# Reading an Acidic Ridge: A Nanobody Loop on the Acetyltransferase RimI

Ribosomal protein S18 acetylase RimI, here from Fontibacillus, presents a nanobody with a mixed surface. Acidic side chains stand close to arginines, exposed strand and loop backbone offers hydrogen bonds, and greasy surface is scarce. A binder must pair its charges correctly, satisfy the polar groups and still bury enough surface. Each mutant below alters the current lead, the best design so far. Structures and outcomes alike are computed: they are what a prediction model expects, and real binding may differ.

Target sequence: MDNYLDQISCEAGLFQIRQANSNDFDLIRSLLIEAASWMGTLSFQQWKPEQFTVEEVQSYFNSRDIYILCSNHEAVGMCTIQDDDPGYWGHLNEPGYSYLHRLTLRTSYRGKNLSKEIIYWAARRSKEQNRKGLRLDTAAQNDKLNSLYQKLGFEPKGKGQKGDRHYVLYEMNSKLYNQL

Starting nanobody: QVQLQESGGGTVQPGGSLKLSCSAAPEFTLSTKTVGWFRQAPGQEREFVAGIRPGGDNTYYADSVKGRFTISRDNAMNAVYLQMNSVKAEDTAVYYCAAKDGGSFQTKEDYYQYWGQGTQVTVSS

Folding the sequences together gives this model.
Amino acid sequence: MDNYLDQISCEAGLFQIRQANSNDFDLIRSLLIEAASWMGTLSFQQWKPEQFTVEEVQSYFNSRDIYILCSNHEAVGMCTIQDDDPGYWGHLNEPGYSYLHRLTLRTSYRGKNLSKEIIYWAARRSKEQNRKGLRLDTAAQNDKLNSLYQKLGFEPKGKGQKGDRHYVLYEMNSKLYNQL
Amino acid sequence: QVQLQESGGGTVQPGGSLKLSCSAAPEFTLSTKTVGWFRQAPGQEREFVAGIRPGGDNTYYADSVKGRFTISRDNAMNAVYLQMNSVKAEDTAVYYCAAKDGGSFQTKEDYYQYWGQGTQVTVSS
């Protein structure tokens, strides 16, 4: 029995959101591997299927809340929210924020502005949980995604580097977050 | 139905120590849950005390108990413990064990799905 937390109604359709538990392990791993395989058909590949080992996915269950987006009782996407992110945020890491990661949709649901709806849902969920705000990051060179986050109301808070990867750290504008 | 069971409550002098236990039936695996301790003093709202994430020993504490209380997990015993040291009169309360799905830390009781009945701790001279 799926205990849905919320629903999203938009031009792409009607969707429900539920929280994953340990019985969803294979489903979560399959969503991530599918997304990584799809990225391999593009001009750039942020994720590779082999990175989503059993150990990697188990670490998500151990430290994150995992949410599944559903349509007609079928999983169509997911995201994770965690309460700290020292790996990316370093000295800017602050307890009490939500950090959004692993947002992905199955192929037939991409390109329909659904990611925007999930991001705003995550902000509302975070506010209900008394989190101080919603944070995320992206590669500094990804002009489209950096522009999208700023249009969605995120403000740059810093930059970071992991090896050769440069990234921008984002936090949702506090007035927008508090209005949700 | 799942029942968490607290034990180890009682009376302790100020400055003393007490260890609380939270256990569950074998079919309910605590190692896959975030477990939290909450407490409620008479006339007050239930408040978060300490939490431990799934799998290991990643912990978090309310400021009022940090440095004095230690939460720990024994997966072989399917149990979680709260070691209360340097107790104060303000620690007098009913202590509840609670569990939730997901590994993200949460202090709001509404996000915990499974609860025990509570155990009384009284700090008195």
């Amino acid at each position: 029995m799926d205990n849905y937390l919320d629903q999203i109604s938009c031009e792409a359709g009607l969707f429900q959101i539920r929280q994953a538990n340990s019985n969803d392990f294979d489903l979560i791993r399959s969503l991530l591997i599918e997304a990584a395989s799809w990225m391999g058909t593009l001009s750039f590949q942020q994720w590779k299927p082999e990175q989503f080992t059993v150990e990697e996915v188990q670490s998500y269950f151990n430290s994150r809340d995992i949410y599944i987006l559903c349509s007609n009782h079928e999983a169509v996407g997911m995201c994770t929210i965690q309460d700290d992110d020292p790996g990316y945020w370093g000295h800017l890491n602050e307890p009490g924020y939500s950090y959004l990661h692993r947002l992905t949709l199955r192929t037939s649901y991409r390109g329909k502005n659904l990611s925007k709806e999930i991001i705003y849902w995550a902000a509302r969920r975070s506010k209900e949980q008394n989190r101080k705000g919603l944070r995320l990051d992206t590669a500094a060179q990804n002009d489209k995604l950096n522009s999208l986050y700023q249009k969605l109301g995120f403000e740059p808070k810093g930059k970071g580097q992991k090896g050769d990867r440069h990234y921008v750290l984002y936090e949702m504008n506090s007035k927008l977050y508090n209005q949700l | 139905q799942v029942q968490l069971q607290e034990s180890g409550g009682g009376t302790v002098q100020p400055g003393g120590s007490l260890k609380l236990s939270c256990s569950a039936a074998p079919e309910f695996t605590l190692s896959t849950k975030t477990v939290g301790w909450f407490r409620q003093a008479p006339g007050q709202e239930r408040e978060f005390v300490a939490g431990i994430r799934p799998g290991g020993d990643n912990t978090y504490y309310a400021d009022s108990v940090k440095g004095r209380f230690t939460i720990s997990r024994d997966n072989a015993m399917n149990a979680v413990y709260l070691q209360m040291n340097s107790v104060k009169a303000e620690d007098t309360a009913v202590y509840y064990c609670a569990a939730k799905d997901g590994g993200s830390f949460q202090t709001k009781e509404d996000y915990y799905q499974y609860w025990g009945q509570g155990t009384q701790v009284t700090v008195s001279s």

Residues are numbered sequentially along each chain. In the starting model, the nanobody's long CDR3 loop does most of the work. Its Lys100 forms a salt bridge with target Asp65, and the backbone of its Gly103 hydrogen-bonds with the backbone of target Arg64. From CDR2, Arg53 pairs with target Asp83 and Pro54 rests on target Asn62.

## The helix end and the loop tip

The first mutant combines Lys33 to Tyr in CDR1 with Lys108 to Gln in CDR3. Lys33 has no steady contact; the Lys108 side chain hydrogen-bonds to the backbone of target Glu128 and lies against Gln129 and Asn130. Upon these changes, the complex is predicted to form more readily, and the mutant becomes the current lead. Tyr33 still touches nothing steadily, while Gln108 hydrogen-bonds to the backbone of Gln129. A neutral amide may suit this arginine-bearing surface better than a lysine, though the two changes are not separated.

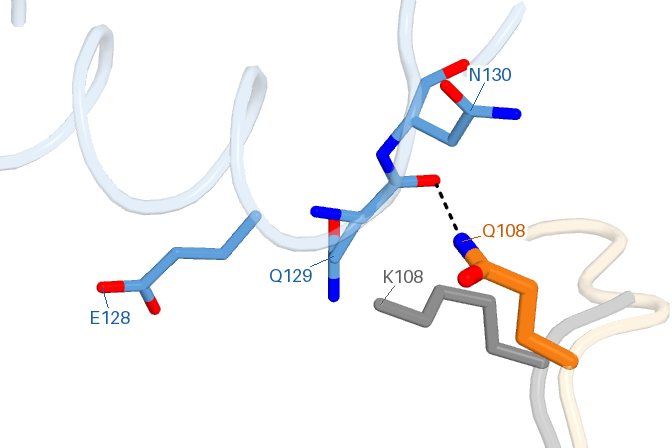
Lys108 to Gln near target Glu128, Gln129 and Asn130, with the old side chain gray, the new one orange and the target's residues blue. Dashes in these pictures mark polar contacts in a single prediction; the discussion ignores those that don't recur across predictions.

Next come Phe105 to Arg and Gln106 to Thr. Phe105 offers a backbone hydrogen bond to target Arg131, and Gln106 only grazes Gln129 and Arg131. Under this mutant, interaction with the target is predicted to be essentially unaffected, so the current lead stays. Arg105 gains salt bridges with Asp83 and Asp84, but Ser104 no longer rests on Asp83 and Thr106 has no steady contact. The gains and losses may cancel.

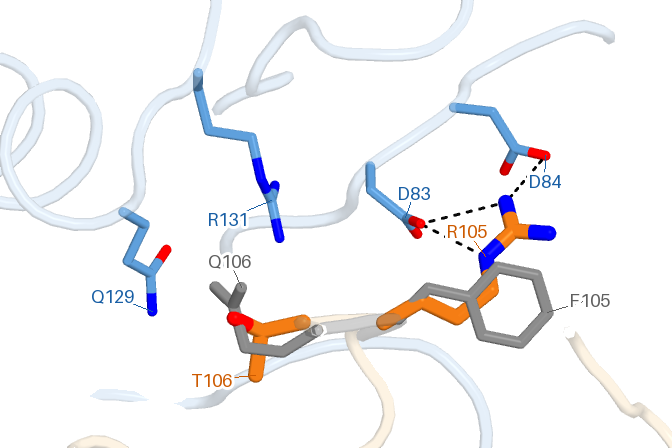
Phe105 to Arg and Gln106 to Thr, with target Asp83, Asp84, Gln129 and Arg131.

Another mutant carries Arg53 to Ile, Gly102 to Val and Tyr111 to Met. Arg53 pairs with target Asp83, Gly102 lightly meets the Gln19 and Asp65 region, and Tyr111 lies on Arg125 and Gln129 while its side chain hydrogen-bonds to the backbone of Glu128. Binding-wise, the mutant is predicted to be severely impaired, and the lead is kept. The model finds no dependable placement, so new contacts cannot be read. Isoleucine cannot replace arginine's charge, but no single change can be blamed.

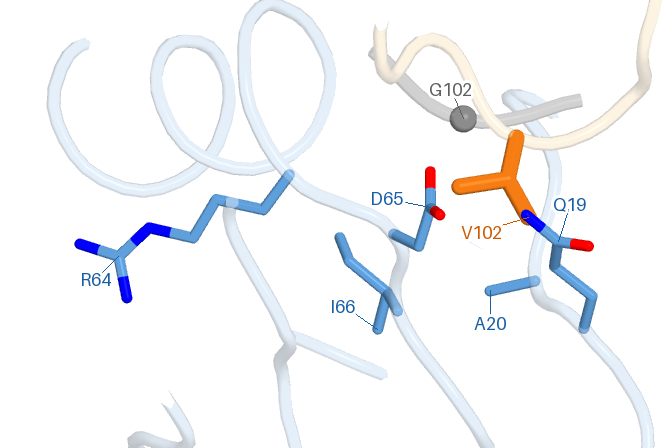
Gly102 to Val, laid onto the earlier design's pose, near target Gln19, Ala20, Arg64, Asp65 and Ile66.

## Around Asp65 and the acidic pair

Now Thr32 to Ser, Asp101 to Asn and Ser104 to Ala are tried together. Thr32 rests on target Ser22; Asp101 contacts Gln19, partly through its backbone; Ser104 hydrogen-bonds to Asp65 through both backbone and side chain. The prediction for the trio: a much worse binder, not carried forward. The nanobody sits differently, with Asn101 turned to Gln129 and Ala104 against Ser63 and Arg64. Alanine has no hydroxyl to offer Asp65, which may contribute.

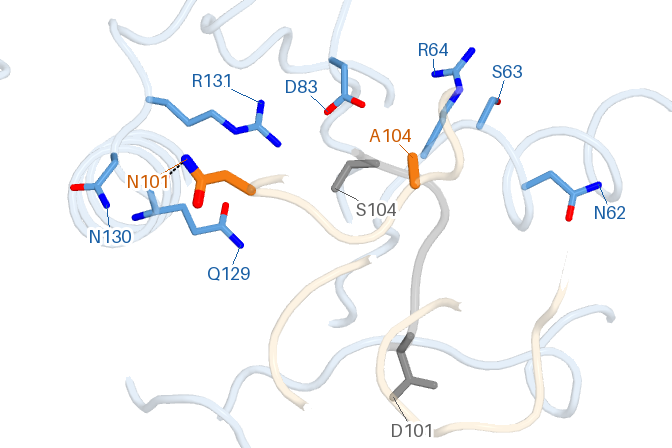
Ser104 to Ala and Asp101 to Asn, with target residues including Ser63, Arg64, Asp83 and Gln129.

Ser104 to Leu is tested alone, replacing the same serine with its two kinds of hydrogen bond to target Asp65. Tagged Ser104 to Leu, the binder is now predicted to bind the target more readily, and it becomes the current lead. Leu104 keeps the backbone hydrogen bond and spreads over Asp65, Ile81, Gln82, Asp83 and Arg131. Its larger nonpolar side chain probably buries more surface, including that of Ile81.

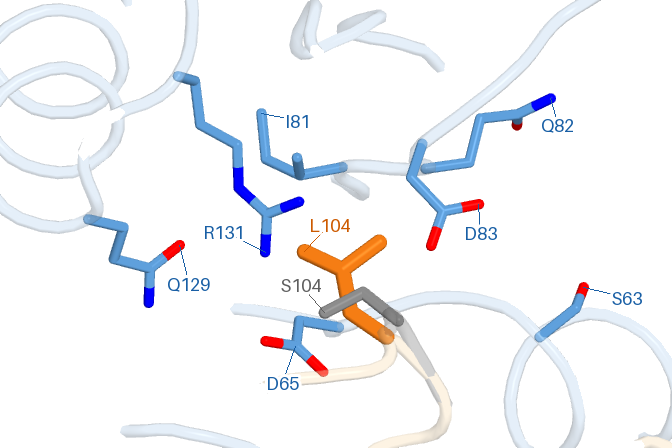
Ser104 to Leu, with target Ser63, Asp65, Ile81, Gln82, Asp83, Gln129 and Arg131.

The following mutant takes Leu104 back to Ser and Gln108 back to Lys, and adds Asp101 to Val. These replace Leu104's broad contact, Gln108's hydrogen bond to the backbone of target Gln129, and Asp101's hold on Gln19. Binding affinity following these changes is predicted to turn out much lower; the lead stands. Val101 shifts to Gln129, Ser104 meets Ser63 and Asp83, and Lys108 finds nothing steady. Losing the anchor at Gln19 is a plausible part of the cause.

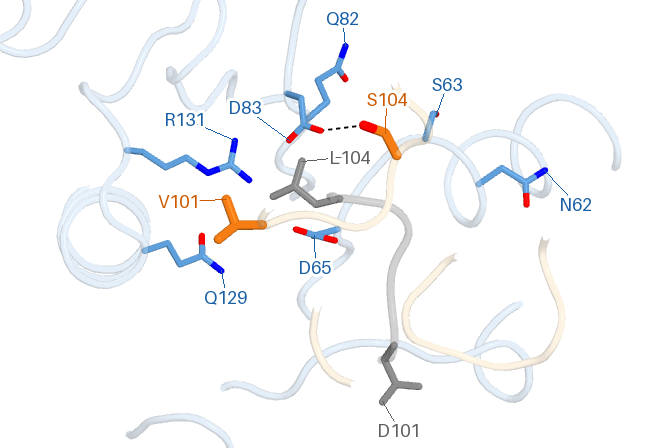
Leu104 to Ser and Asp101 to Val, with target residues including Ser63, Asp65, Asp83 and Gln129.

Phe105 to Arg returns, now with Gln106 to Glu and with Leu104 in place. As before, Phe105 contributes a backbone hydrogen bond to target Arg131 and Gln106 does little. Upon these changes, the complex is predicted to form far less readily, and the lead remains. No reliable pose emerges to explain this. Leu104 already covers Asp83, so it may compete with an arginine seeking the same acid.

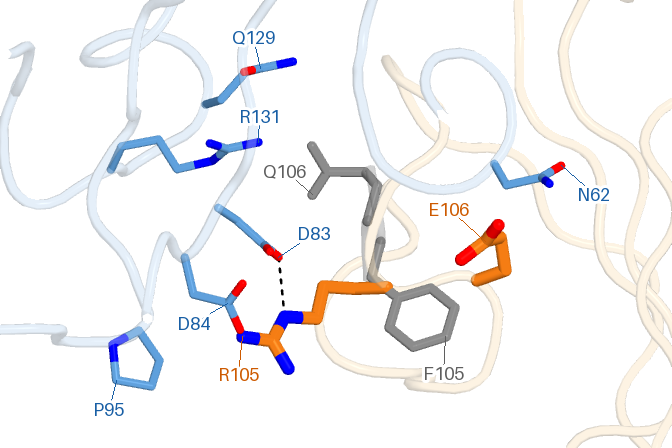
Phe105 to Arg and Gln106 to Glu, with target residues including Asp83, Asp84, Gln129 and Arg131.

The same pair is then joined by Leu104 to Ser, which gives up the leucine's wide contact around target Asp65 and Ile81. Under this mutant, interaction with the target is predicted to be favoured, and it becomes the current lead. Arg105 forms salt bridges with Asp83 and Asp84, Ser104 regains its side-chain hydrogen bond to Asp65, and the Arg53 side chain reaches the backbone of Ser63. Comparison with the previous mutant isolates residue 104: beside Arg105 and Glu106, the smaller serine is preferred, perhaps because it leaves room.

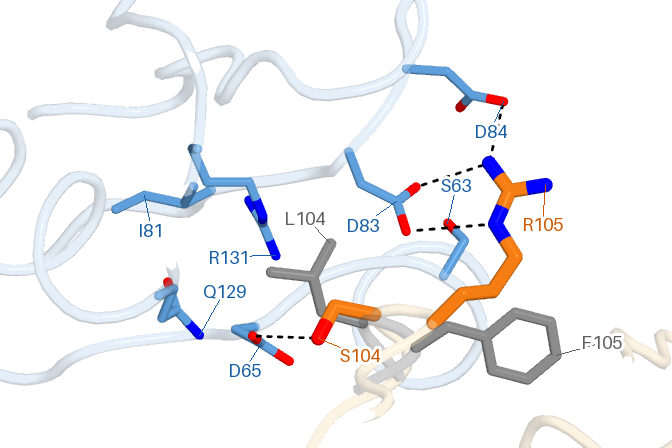
Leu104 to Ser and Phe105 to Arg, with target residues including Asp65, Ile81, Asp83 and Asp84.

## The aromatic contact and the glycine turn

Pro54 to Ser and Tyr111 to Asp come next. Pro54 rests on target Asn62, and Tyr111 covers Arg125 and Gln129. Binding-wise, the mutant is predicted to be badly impaired, so the lead is retained. Ser54 hydrogen-bonds to the backbone of Phe61 and Asn62, and Asp111 hydrogen-bonds to Gln129, but the contact with Arg125 disappears. A small acid cannot supply the tyrosine's broad aromatic surface, a likely factor.

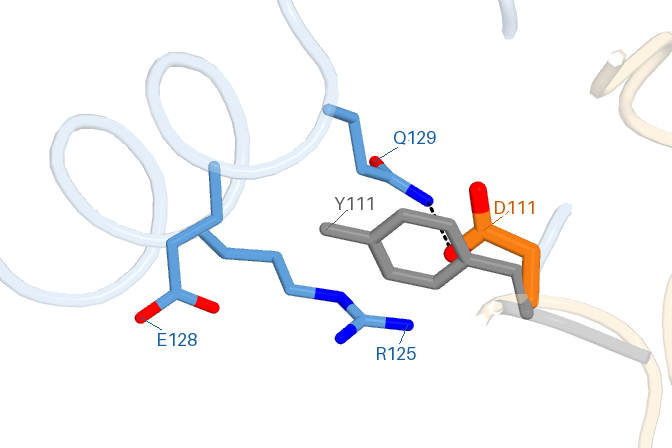
Tyr111 to Asp, with target Arg125, Glu128 and Gln129.

Ser104 to Leu is revisited alongside Tyr111 to Asn, placing at risk the serine's hydrogen bond to target Asp65 and the tyrosine's contact with the helix. The prediction for the pair: a worse binder, and the lead does not change. Leu104 again covers Ile81 and its neighbours, but Asn111 only brushes Gln129. The lost aromatic surface may outweigh the gain.

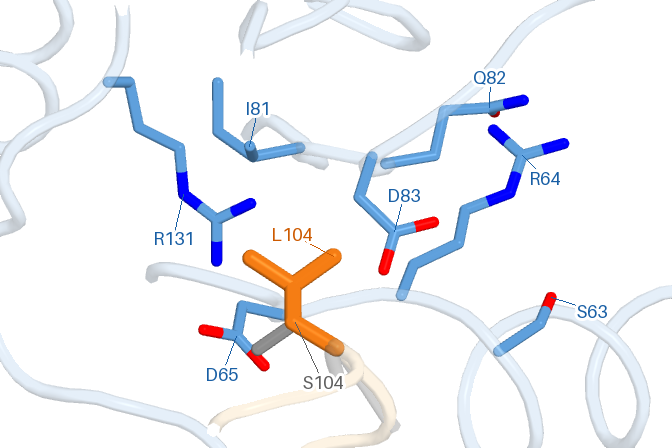
Ser104 to Leu, with target residues including Asp65, Ile81, Gln82, Asp83 and Arg131.

Gly102 to Arg, Gly103 to Ser and Tyr111 to Trp are then combined. Gly102 makes only light contact, Gly103 hydrogen-bonds through its backbone to target Arg64 and Asp65, and Tyr111 holds the helix. Tagged with these three changes, the binder is now predicted to bind the target far less readily and is set aside. The model offers no trustworthy pose. Side chains added at the two glycines may crowd the loop, but the tryptophan's share is unknown.

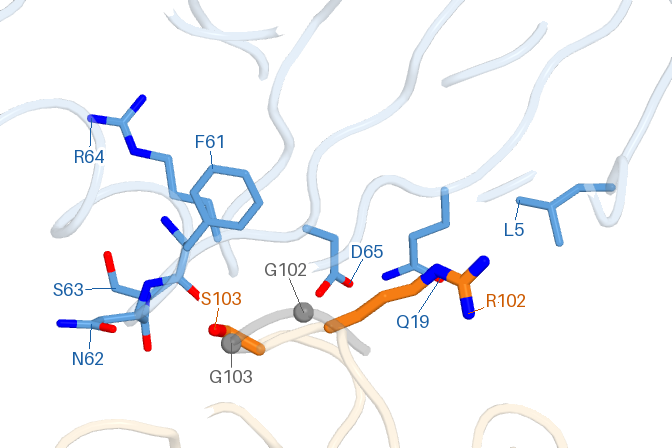
Gly102 to Arg and Gly103 to Ser, laid onto the earlier design's pose, with target residues including Gln19, Phe61, Arg64 and Asp65.

Gly103 to Ser appears again, with Thr32 to Asn and Asp101 to Asn. At stake are the backbone hydrogen bonds of Gly103, the contact of Thr32 with target Ser22, and that of Asp101 with Gln19. Binding affinity following these changes is predicted to turn out much lower, leaving the lead in place. With no settled pose, the contacts cannot explain why.

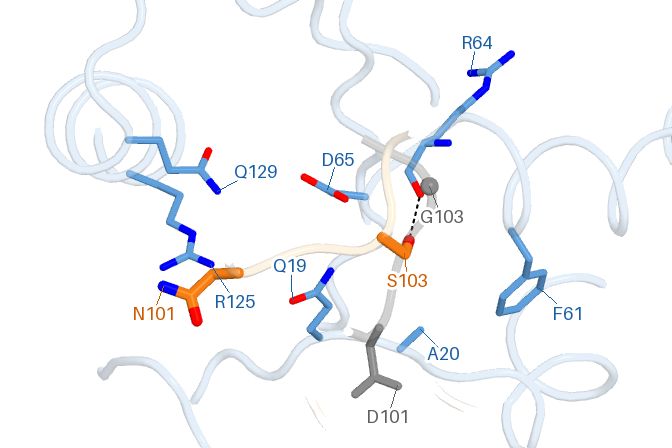
Gly103 to Ser and Asp101 to Asn, with target residues including Gln19, Arg64, Asp65 and Gln129.

Arg105 to Val is a single change, directed at the residue that forms salt bridges with target Asp83 and Asp84. Upon Arg105 to Val, the complex is predicted to form far less readily, and the lead stays. Val105 barely meets Asp83. Glu106 now pairs with Arg131 but lies near Asp65, a like charge. The simplest inference is that an uncharged side chain cannot answer the two acids.

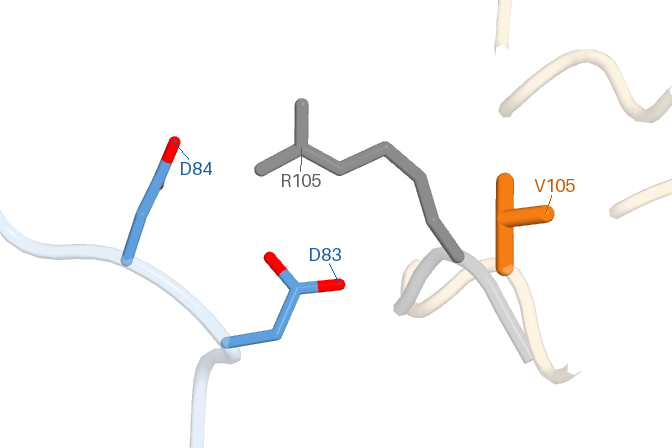
Arg105 to Val, with target Asp83 and Asp84.

Pro54 to Ile, Gly103 to Leu and Arg105 to Thr follow as a trio, touching the contact with target Asn62, the backbone pairing with Arg64 and the salt bridges to the acidic pair. Under this mutant, interaction with the target is predicted to be strongly disfavoured, and the lead is unchanged. No pose can be relied on. Threonine, like valine, lacks the charge for Asp83 and Asp84, but the other changes may matter too.

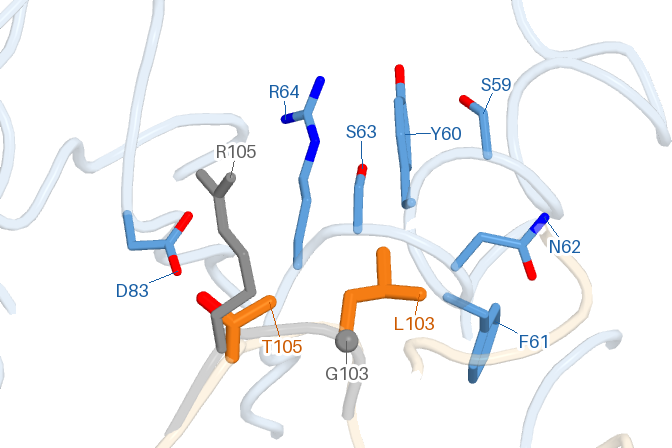
Gly103 to Leu and Arg105 to Thr, laid onto the earlier design's pose, with target residues including Asn62, Ser63, Arg64 and Asp83.

## From the Gln19 loop to the Arg125 helix

This mutant joins Gly56 to Asn, Asp101 to Leu and Tyr111 to Phe. Gly56 has no steady contact, Asp101 meets target Gln19, and Tyr111 lies on Arg125 and Gln129 with a side-chain hydrogen bond to the backbone of Glu128. Binding-wise, the mutant is predicted to be improved and becomes the current lead. Leu101 keeps the backbone hydrogen bond to Gln19 and adds contact with Asn21; Phe111 rests on Arg125, Glu128 and Gln129. Greater nonpolar contact may help, though the three contributions remain unseparated.

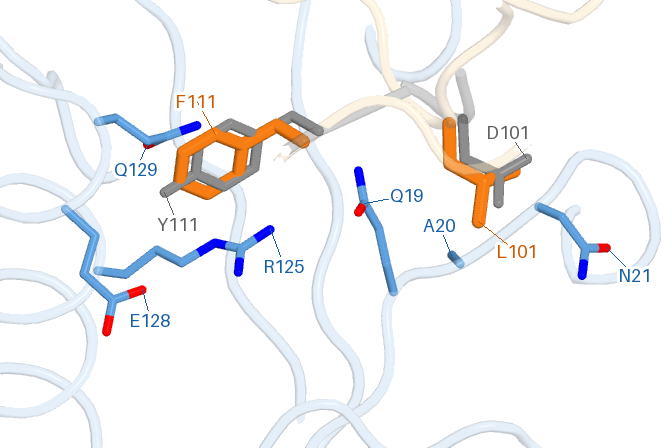
Asp101 to Leu and Tyr111 to Phe, with target Gln19, Ala20, Asn21, Arg125, Glu128 and Gln129.

Leu101 to Phe, Gly103 to Tyr and Arg105 to Lys are next, altering the contact with target Gln19 and Asn21, the backbone pairing with Arg64 and the salt bridges to Asp83 and Asp84. The prediction for the three together: a far worse binder, which is not adopted. The pose is unreliable. Lysine preserves the positive charge, so lost charge is not the obvious cause; the bulk of tyrosine in place of glycine is one candidate.

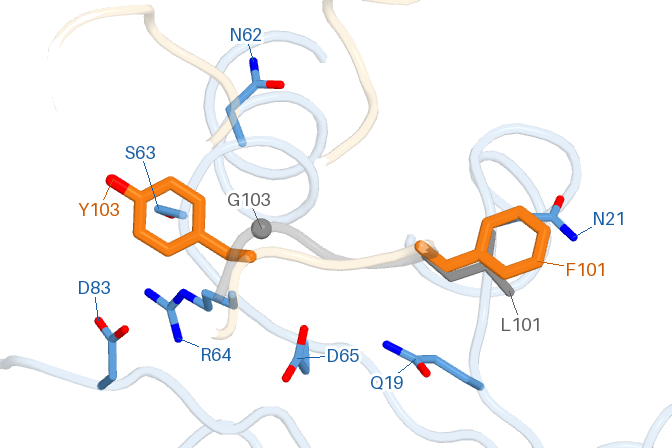
Gly103 to Tyr and Leu101 to Phe, with target residues including Gln19, Asn21, Arg64 and Asp65.

Gly55 to Ile is paired with Phe111 back to Tyr. Gly55 barely meets target Asn62, whereas Phe111 covers Arg125, Glu128 and Gln129. Tagged with both changes, the binder is now predicted to bind the target much less readily, and the lead holds. Ile55 gains contact with Ser22, Gln58 and Phe61, but Tyr111 keeps only Gln129, and Arg53 loses its contact with the Ser63 side chain. Isoleucine's added bulk may disturb CDR2, despite its own new contacts.

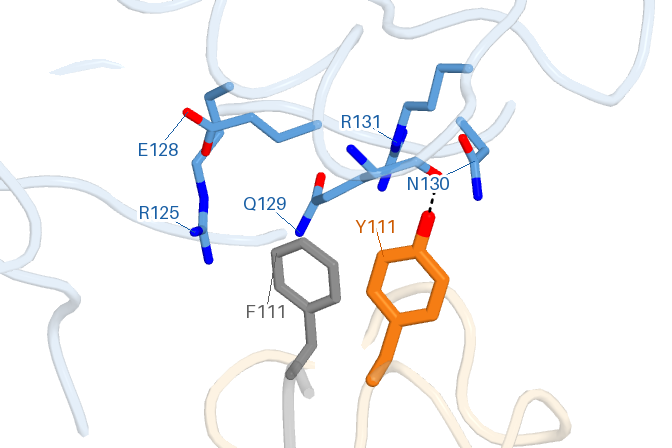
Phe111 to Tyr, with target Arg125, Glu128, Gln129, Asn130 and Arg131.

Finally, Leu101 to Ser is combined with Gln108 to His. Leu101 rests on target Gln19 and Asn21; the Gln108 side chain hydrogen-bonds to Asn130 and to the backbone of Glu128 and Gln129. Binding affinity following these changes is predicted to turn out lower, so the lead is kept. Ser101 retains Gln19 but loses Asn21, and His108 barely reaches Asn130. The smaller serine probably covers less surface, while the histidine forfeits hydrogen bonds.

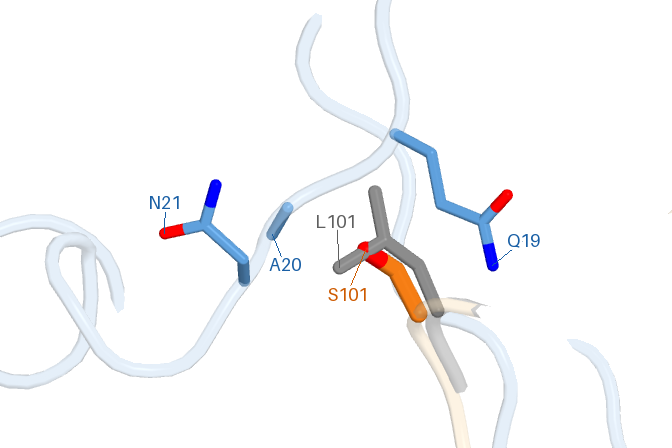
Leu101 to Ser, with target Gln19, Ala20 and Asn21.

The overall best is therefore the mutant that brought in Asn56, Leu101 and Phe111, on top of the earlier Tyr33, Arg105, Glu106 and Gln108. It is predicted to bind far better than the starting design.

Final nanobody: QVQLQESGGGTVQPGGSLKLSCSAAPEFTLSTYTVGWFRQAPGQEREFVAGIRPGNDNTYYADSVKGRFTISRDNAMNAVYLQMNSVKAEDTAVYYCAAKLGGSRETQEDFYQYWGQGTQVTVSS

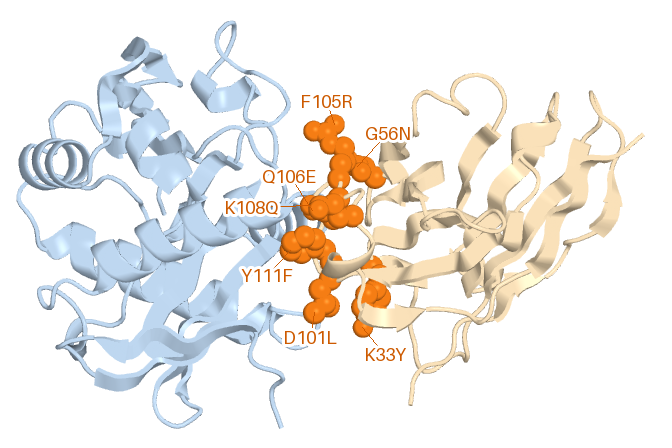
The whole final complex, target pale blue and binder pale orange, with the side chains that differ from the start as orange spheres.

## What this target wants from a binder

The predictions favor a CDR3 that matches each patch in kind. The clearest lesson is at position 105, where arginine answers target Asp83 and Asp84 and valine alone costs a great deal. Its neighbour matters: serine at 104 is favored beside Arg105 and Glu106, whereas leucine is favored there beside the original Phe105 and Gln106. Lys100, never varied, keeps its salt bridge with Asp65.

Other lessons rest on combined changes and are less certain. Position 101 seems to want a mid-sized nonpolar side chain such as leucine, holding Gln19 and Asn21; asparagine, valine, phenylalanine and serine all appear in weaker mutants. Position 111 favors the flat surface of phenylalanine against Arg125, and small polar replacements are best avoided. Glutamine at 108 suits the polar helix end better than the lysine or histidine mutants suggest. Gly103 is best left alone, since every mutant that gives it a side chain is predicted to fare far worse. In CDR2, Arg53 and Pro54 are prudent to keep, for no mutant that replaces either is predicted to improve binding.